The target is 2-phytyl-1,4-beta-naphthoquinone methyltransferase, chloroplastic, from Magnoliopsida.

Target sequence: MAALLGIVSPVTFTGKHPVNSRSRRRTVVKCSNERRILFNRIAPVYDNLNDLLSLGQHRIWKNMAVSWSGAKKGDYVLDLCCGSGDLAFLLSEKVGSTGKVMGLDFSSEQLAVAATRQSLKARSCYKCIEWIEGDAIDLPFDDCEFDAVTMGYGLRNVVDRLRAMKEMYRVLKPGSRVSILDFNKSNQSVTTFMQGWMIDNVVVPVATVYDLAKEYEYLKYSINGYLTGEELETLALEAGFSSACHYEISGGFMGNLVAMR

Starting nanobody, numbered sequentially along the chain: EVQLVESGGGLVQPGGSLTLSCAASGFRLRSRSMAWYRQAPGKKRELVAGIKIFGRTYYDDSVKGRFTISRDNAKNSVYLQMNSLRAEDTAVYYCARGRKKSGEWIVHVWGQGTLVTVSS

Here is the predicted structure of the unmutated complex.
């Protein structure tokens, strides 16, 4: 259930680094038109709020994030903050048995769960996943190693987001993309109010029945401390990406940043 | 807990061959970039050969064509096959775990080293 909302252990919050003010970025961003088109295609799929906490809804969002990463058969890909492995398994299906998936998470406990889940899967593509304990701000990988990078529900919990983005840039091959899925911090007050109301009046009460209320209350706090889509695009450009595009999903409830090296 | 243990060093005549082995423990070799370094008396420790997590290899120009780095993920071991050895190859050879970052190899873990002496 923690994977449904993308809650990452607070222990990934380890260091304090100065976050420089955002520098002005290029105004020509091709992704804003593509963002509107993608929202229109996807919005009707998310009209049933009753499915919000179900595995079906988060699976759709995760498949979109994987698709936006540009990962294809035979690719070598990295899933950051992989947790118990949901995105990594989807990536392994996409790249196949001739590809490679590295799943990285700070939590050794989450990686143990991921490895157990992997051992129960029969398809050969899942055997090509390696689990690695590590920190998103200091990746144990070489420059230009990966054809795609994904991060699901991780970036809002990273203290030094610029450093994490620079590491994603560093390990990604030129011409390849990063795809980052997370809850959206909208700059529209109606969307922000509806998101907060939903968390307070639906998500937290349901989570309280399963003794998870603190984890989901942290969700609201972490969204408030996160960046808007525009700020995320600016952050990616500051990290060195040549283009960056933030796609809002489900009326702005979720967002996916795609950045090109 | 993380350890790299080299073996296979020794005395060899010029033109001879030697295979160095590095047994890794405390981590899975298949998830890390590995390298061999060497240090001759009075010189800085220098990169000899490296192997990336996906199998691509790199060699210093002085050993290219003569040395081959390889690994066996099942045995969790890295190897350096050294052929056509020369006196200038005499050094302590170190197995290393690291990564290439910003154009430089950064070593996180060193082995103990194994001495290779090339002389008549």
């Amino acid at each position: 259930m923690a994977a449904l909302l993308g809650i990452v252990s607070p222990v990934t919050f380890t260091g304090k680094h100065p976050v420089n003010s955002r520098s002005r970025r290029r105004t020509v961003v091709k992704c804003s038109n593509e963002r509107r088109i993608l929202f229109n295609r996807i919005a009707p799929v998310y009209d049933n709020l009753n499915d919000l906490l179900s595995l079906g809804q988060h699976r759709i969002w995760k498949n979109m994030a994987v698709s936006w990463s540009g990962a294809k058969k035979g690719d070598y890909v990295l899933d950051l903050c992989c947790g118990s492995g949901d995105l990594a398994f989807l990536l392994s299906e996409k790249v196949g048995s001739t590809g490679k998936v590295m799943g990285l998470d700070f939590s050794s406990e989450q990686l143990a769960v991921a490895a157990t889940r992997q051992s129960l899967k029969a398809r050969s593509c899942y055997k090509c996943i390696e689990w690695i304990e590590g920190d998103a701000i200091d990746l144990p990988f070489d420059d230009c190693e990966f054809d795609a990078v994904t991060m699901g529900y991780g970036l809002r919990n990273v203290v030094d987001r610029l450093r994490a983005m620079k590491e994603m840039y560093r390990v990604l091959k030129p011409g390849s993309r990063v795809s980052i899925l997370d809850f959206n911090k909208s700059n529209q007050s109606v969307t922000t109010f509806m998101q907060g109301w939903m968390i307070d009046n639906v998500v937290v009460p349901v989570a309280t029945v399963y003794d998870l209320a603190k984890e989901y209350e942290y969700l609201k706090y972490s969204i408030n401390g996160y960046l808007t889509g525009e700020e995320l695009e600016t952050l990616a450009l500051e990290a060195g990406f040549s283009s960056a595009c933030h796609y809002e999903i489900s009326g702005g409830f979720m967002g996916n940043l795609v950045a090109m090296r | 807990e993380v350890q790299l243990v080299e073996s296979g060093g020794g005395l060899v005549q010029p033109g001879g061959s030697l295979t160095l082995s590095c047994a890794a423990s405390g981590f899975r070799l298949r998830s890390r970039s590995m390298a061999w370094y060497r240090q001759a008396p009075g010189k800085k420790r220098e990169l000899v050969a490296g192997i990336k997590i996906f199998g691509r290899t790199y060699y210093d120009d002085s050993v290219k064509g003569r040395f081959t780095i390889s690994r066996d993920n099942a045995k969790n071991s890295v190897y350096l096959q050294m052929n056509s050895l020369r006196a200038e190859d005499t050094a302590v050879y170190y197995c290393a775990r690291g990564r290439k970052k910003s154009g430089e190899w950064i070593v996180h873990v060193w082995g103990q080293g194994t001495l290779v002496t090339v002389s008549s």

All structures described here, and all gains, losses and unchanged outcomes, are computed rather than measured.

## Variant 1: F54->T

The change F54->T, in the binder's CDR2, is predicted to be harmful. In the parent, here the starting design, F54 rests against target Y76, K100, M102, E145 and F146, where strand and loop residues meet. With threonine, the binder cannot be placed reliably. A small polar side chain probably cannot cover this partly hydrophobic patch as the ring does.

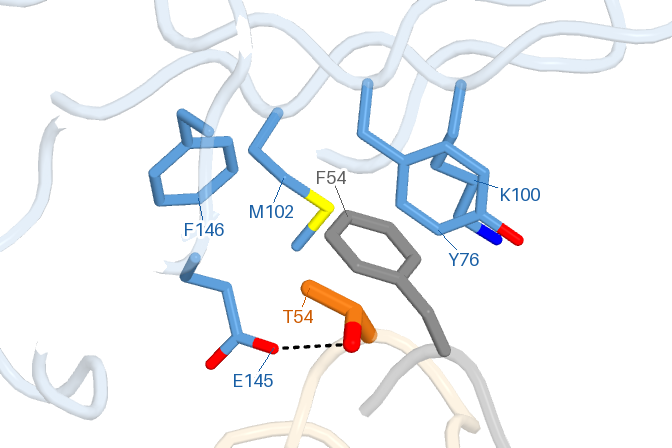
F54->T beside target Y76, K100, M102, E145 and F146, with the old side chain in gray, the new one in orange and target residues in blue. The close-ups each come from a single predicted structure, whose polar contacts are dashed; the description keeps to bonds found in a majority of the models.

## Variant 2: F54->L

Computed binding goes down sharply with F54->L. Leucine is hydrophobic but lacks the flat ring that meets target Y76, M102 and F146, which suggests that hydrophobicity alone is insufficient. The bound arrangement is too uncertain for contacts to explain the size of the loss.

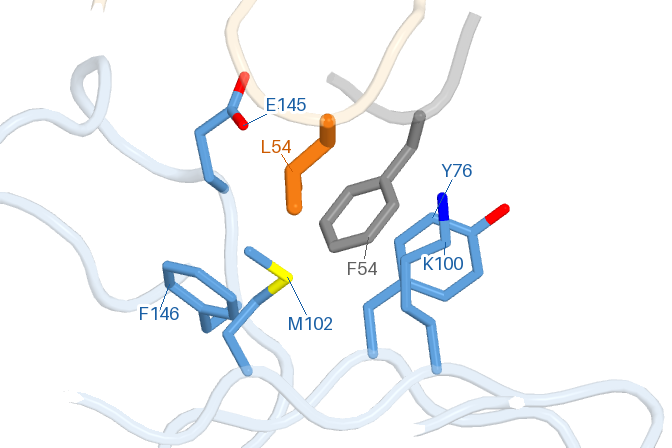
F54->L with target Y76, K100, M102, E145 and F146.

## Variant 3: K52->R + K100->R

Together, K52->R + K100->R are predicted to be harmless, though without benefit. In CDR2, binder K52 forms a salt bridge with target D142; arginine retains it, pairs with E145 as well and hydrogen-bonds to the D143 backbone. In CDR3, binder K100 bonds to target D142 and D143 through its main chain, as does its replacement. The added contacts bring no net predicted gain, and neither change is kept.

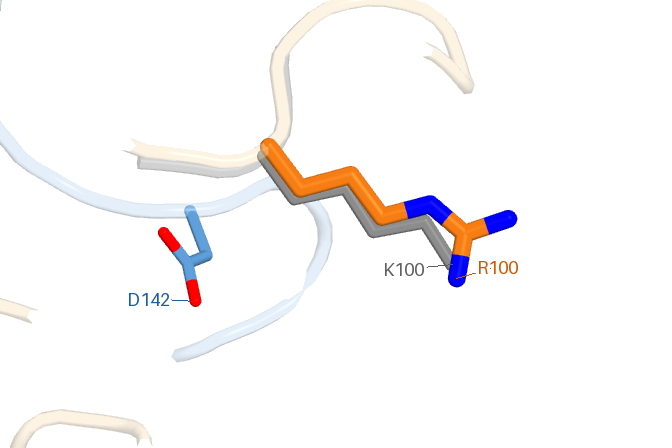
The binder's K100->R change next to target D142.

## Variant 4: F54->V

F54->V comes out behind in the prediction. No dependable bound structure emerges to show what replaces the ring's contacts. Valine is short and branches close to the backbone, so it plausibly cannot span the target surface formed by Y76, M102 and F146.

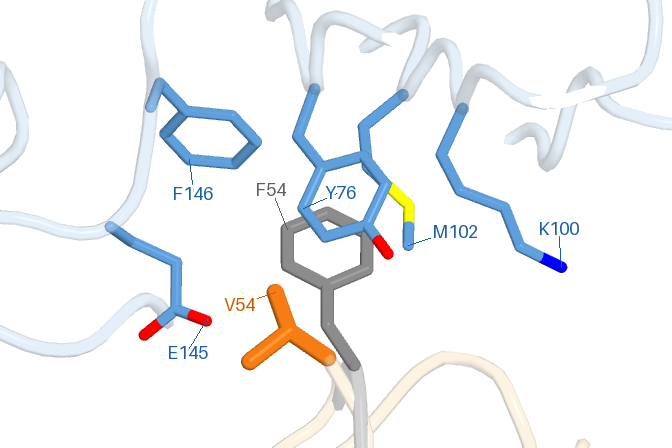
F54->V, superimposed on the parent's pose, with target Y76, K100, M102, E145 and F146.

## Variant 5: R99->Y

R99->Y, in CDR3, is predicted to be tolerated, leaving the variant level with the parent. The arginine forms a salt bridge with target D138, bonds to the L139 backbone and lies along P140 and F141, but sits near the like charge of target R170. Tyrosine hydrogen-bonds to D138 and contacts P140, F141 and D142. Relief from repulsion may offset the lost salt bridge and backbone bond. The parent is unchanged.

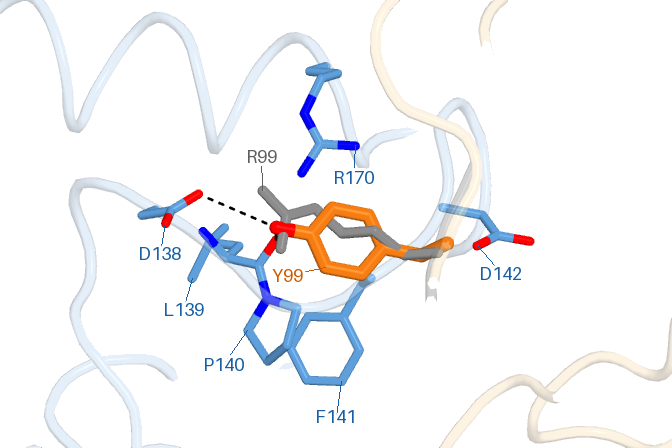
R99->Y with target D138 through D142 and R170.

## Variant 6: K52->S

K52->S gives a large predicted gain. The lysine's salt bridge to target D142 gives way to a serine hydrogen bond with target E145. Nearby, binder R56 now forms a salt bridge with E145 and hydrogen bonds to the target backbone at D143 and C144.

A small residue at position 52 may let R56 settle against this acidic loop, which would also fit the lack of benefit when the position holds a bulky arginine. This variant becomes the parent.

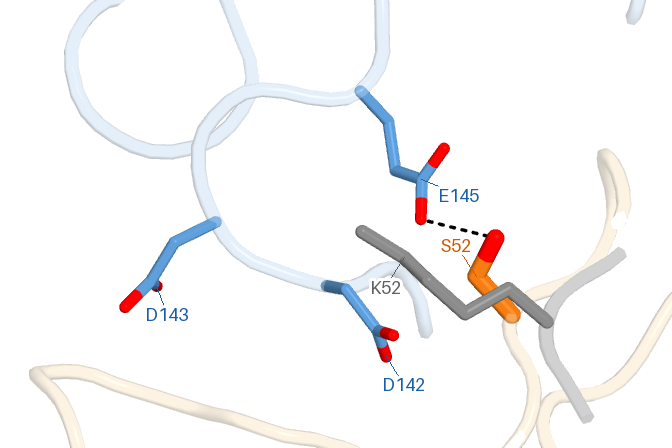
K52->S beside target D142, D143 and E145.

## Variant 7: K100->Y

Computed binding holds steady with K100->Y in the binder. The main-chain hydrogen bonds to target D142 and D143 persist, and tyrosine touches D143 in addition to D142. Because those bonds need no particular side chain, they probably account for the tolerance here. The parent keeps its lysine.

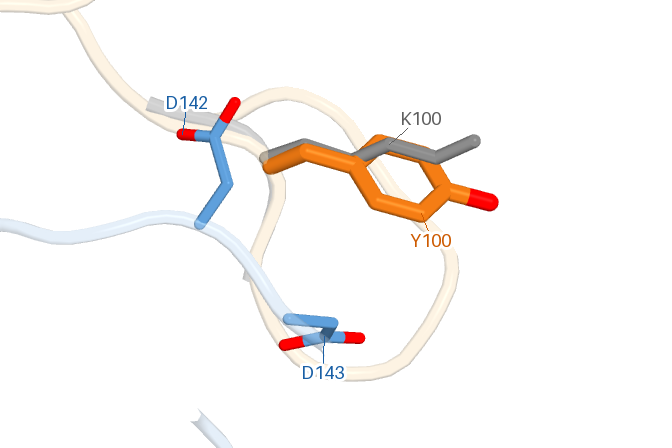
The binder's K100->Y change with target D142 and D143.

## Variant 8: R99->H

R99->H is predicted to be advantageous. Histidine preserves the hydrogen bond to the target L139 backbone and the fit against P140 and F141, while shedding both the D138 salt bridge and the like-charge encounter with R170. Tyrosine also removes the positive charge, without benefit in the earlier parent, so a more compact side chain may be part of the advantage. H99 is carried forward with S52.

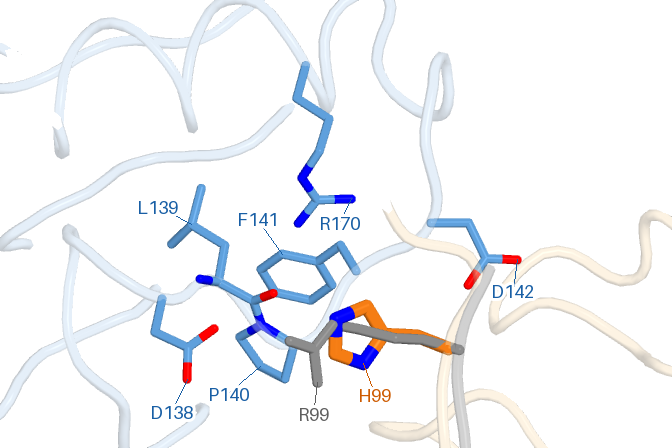
R99->H alongside target D138 through D142 and R170.

## Variant 9: F54->R

A predicted loss follows from F54->R. Arginine still touches target Y76 and E145, and adds a bond to the E145 backbone and a salt bridge with D147. However, it leaves target K100, M102 and F146 and approaches the positive K173. Elsewhere, binder S52 and G103 lose their hydrogen bonds to the target, and binder K100 no longer presses against D142. The new polar contacts appear to be a poor exchange for the ring's packing.

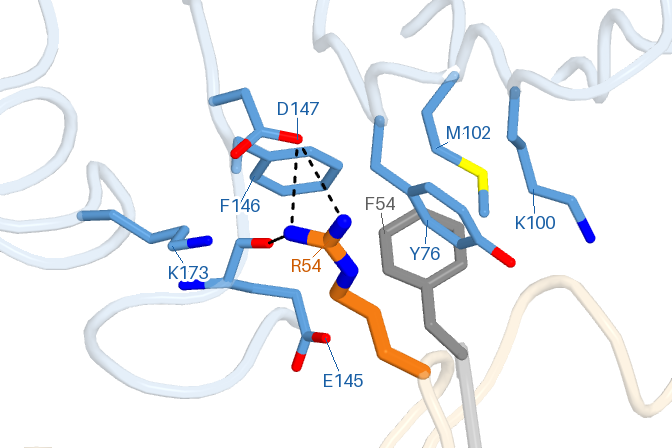
F54->R among target Y76, K100, M102, E145, F146, D147 and K173.

## Variant 10: F54->N

F54->N is predicted to be damaging. Asparagine touches target Y76 and hydrogen-bonds to E145, but does not reach target K100, M102 or F146. The bond from binder S52 to E145 also disappears, as does the packing of binder S31 and K100 against target E130 and D142, respectively. Again, hydrogen bonding seems unable to stand in for a broad aromatic surface.

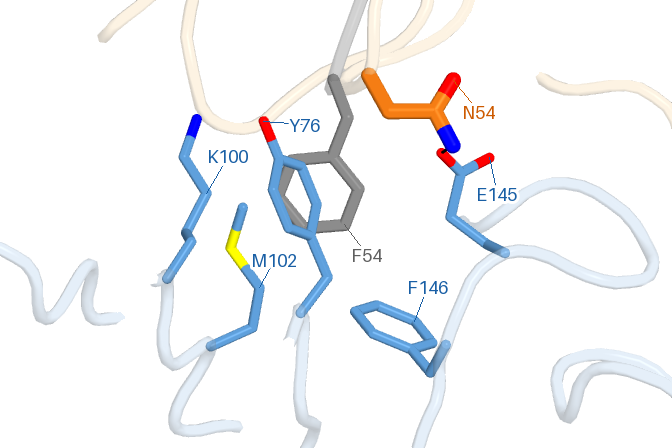
F54->N near target Y76, K100, M102, E145 and F146.

## Variant 11: R32->D + S102->I

The pair R32->D + S102->I comes out far behind in the prediction. In CDR1, R32 only grazes target I132, E133 and P140, and aspartate makes no lasting contact. Binder R28 and S31 also stop resting against target E130. In CDR3, isoleucine keeps the main-chain bond that S102 makes to target D143. A negative charge near the acidic E130 and E133 could unsettle CDR1, but this variant does not separate the two changes.

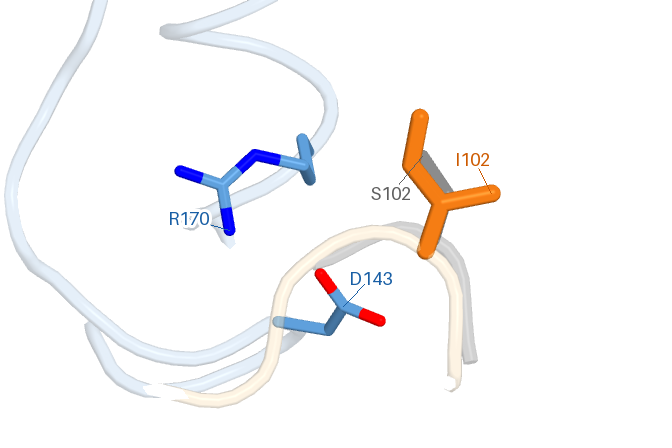
S102->I with target D143 and R170.

## Variant 12: S102->L

S102->L is predicted to be harmless, with no clear gain, and is not kept. Leucine maintains the main-chain bond to target D143 and reaches R170, while binder R32 gains contact with target P140. Tolerance of a side chain resembling isoleucine points toward R32->D as the cause of the preceding loss, although the two isomers differ in shape.

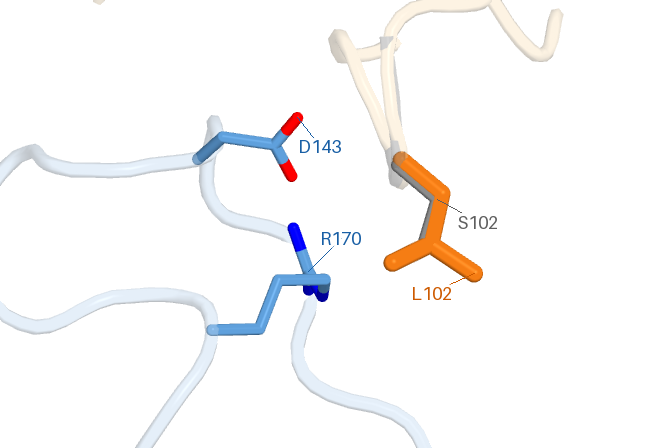
S102->L beside target D143 and R170.

## Variant 13: R56->T

With R56->T, computed binding goes down. Threonine only brushes target E145, whereas arginine forms a salt bridge with it and bonds to the backbone of D143 and C144. The loop seems to favor arginine's reach, charge and hydrogen-bond donors, supporting the idea that R56 contributes to the benefit of K52->S.

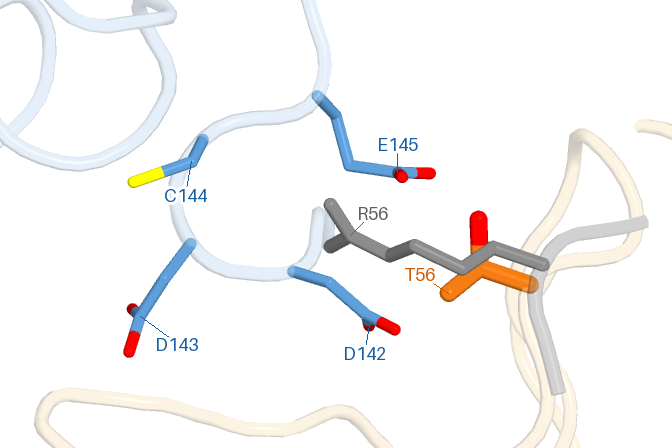
R56->T along target D142, D143, C144 and E145.

## Variant 14: H99->E

H99->E comes out level with the parent in the prediction. Glutamate lies against target P140, F141 and D142 but lacks the bond to the L139 backbone, which binder K101 now supplies. Binder S31 loses contact with target E130. Histidine itself thus seems dispensable, and a medium-sized side chain without a fixed positive charge may suffice. The parent retains H99.

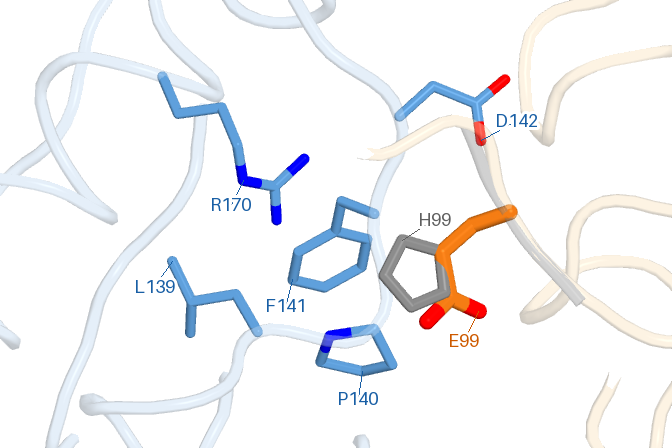
H99->E with target L139 through D142 and R170.

## Variant 15: S31->T + S102->W

The combination S31->T + S102->W is predicted to be helpful. In CDR1, threonine keeps the serine's contact with target I132 but not with E130, and binder R28 trades packing against E130 for a hydrogen bond to the target W131 backbone. In CDR3, tryptophan preserves the main-chain bond to target D143 and extends onto Y169 and R170 of a target helix.

A broad indole ring suits tyrosine and arginine neighbors, and it reaches Y169 where leucine does not. Still, neither change is tested alone, so either or both may be responsible. Both are kept.

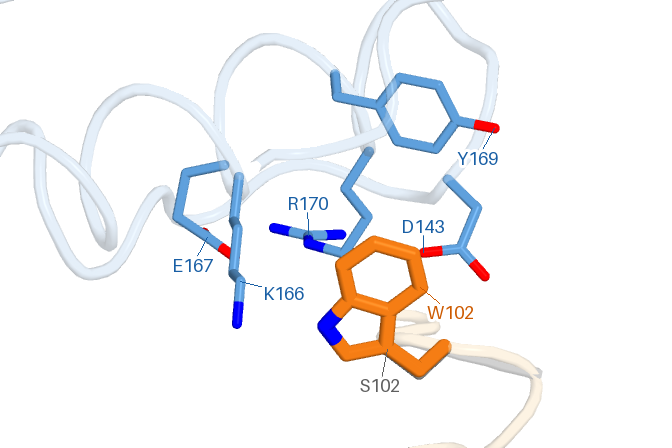
S102->W with target D143, K166, E167, Y169 and R170.

## The resulting design and the target's preferences

The best design overall carries S31->T + K52->S + R99->H + S102->W. It comes out far ahead of the starting nanobody in the prediction, with a confidently modelled interface.

Final sequence: EVQLVESGGGLVQPGGSLTLSCAASGFRLRTRSMAWYRQAPGKKRELVAGISIFGRTYYDDSVKGRFTISRDNAKNSVYLQMNSLRAEDTAVYYCARGHKKWGEWIVHVWGQGTLVTVSS

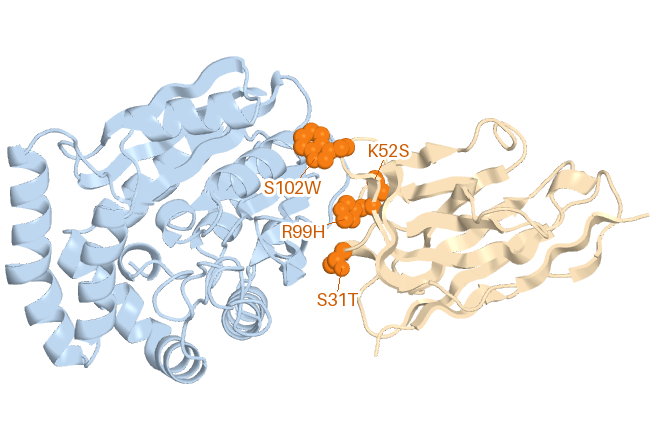
The whole final complex, with the target in pale blue, the binder in pale orange and side chains that differ from the start as orange spheres.

The predictions favor a binder that grips the target's acidic loop from D138 to F146 and covers the surfaces beside it. In CDR2, they favor phenylalanine at 54 for the patch around target Y76, M102 and F146, together with a small polar residue at 52 and arginine at 56 to engage E145 and the loop backbone.

In CDR3, they favor a medium-sized residue such as histidine or glutamate at 99, against target P140 and F141. Binder positions 100, 102 and 103 hold the loop through their main chain, while K101 pairs with target D138. Side chains can vary at 100 and 102, and tryptophan at 102 is favored in combination with threonine at 31. In CDR1, R28 and R30 form modelled salt bridges with target E130, although neither is varied.

The predictions argue against aliphatic, polar or charged replacements for F54, a long basic side chain at 52 and a short one at 56. Less certainly, they also disfavor an acidic residue at binder position 32.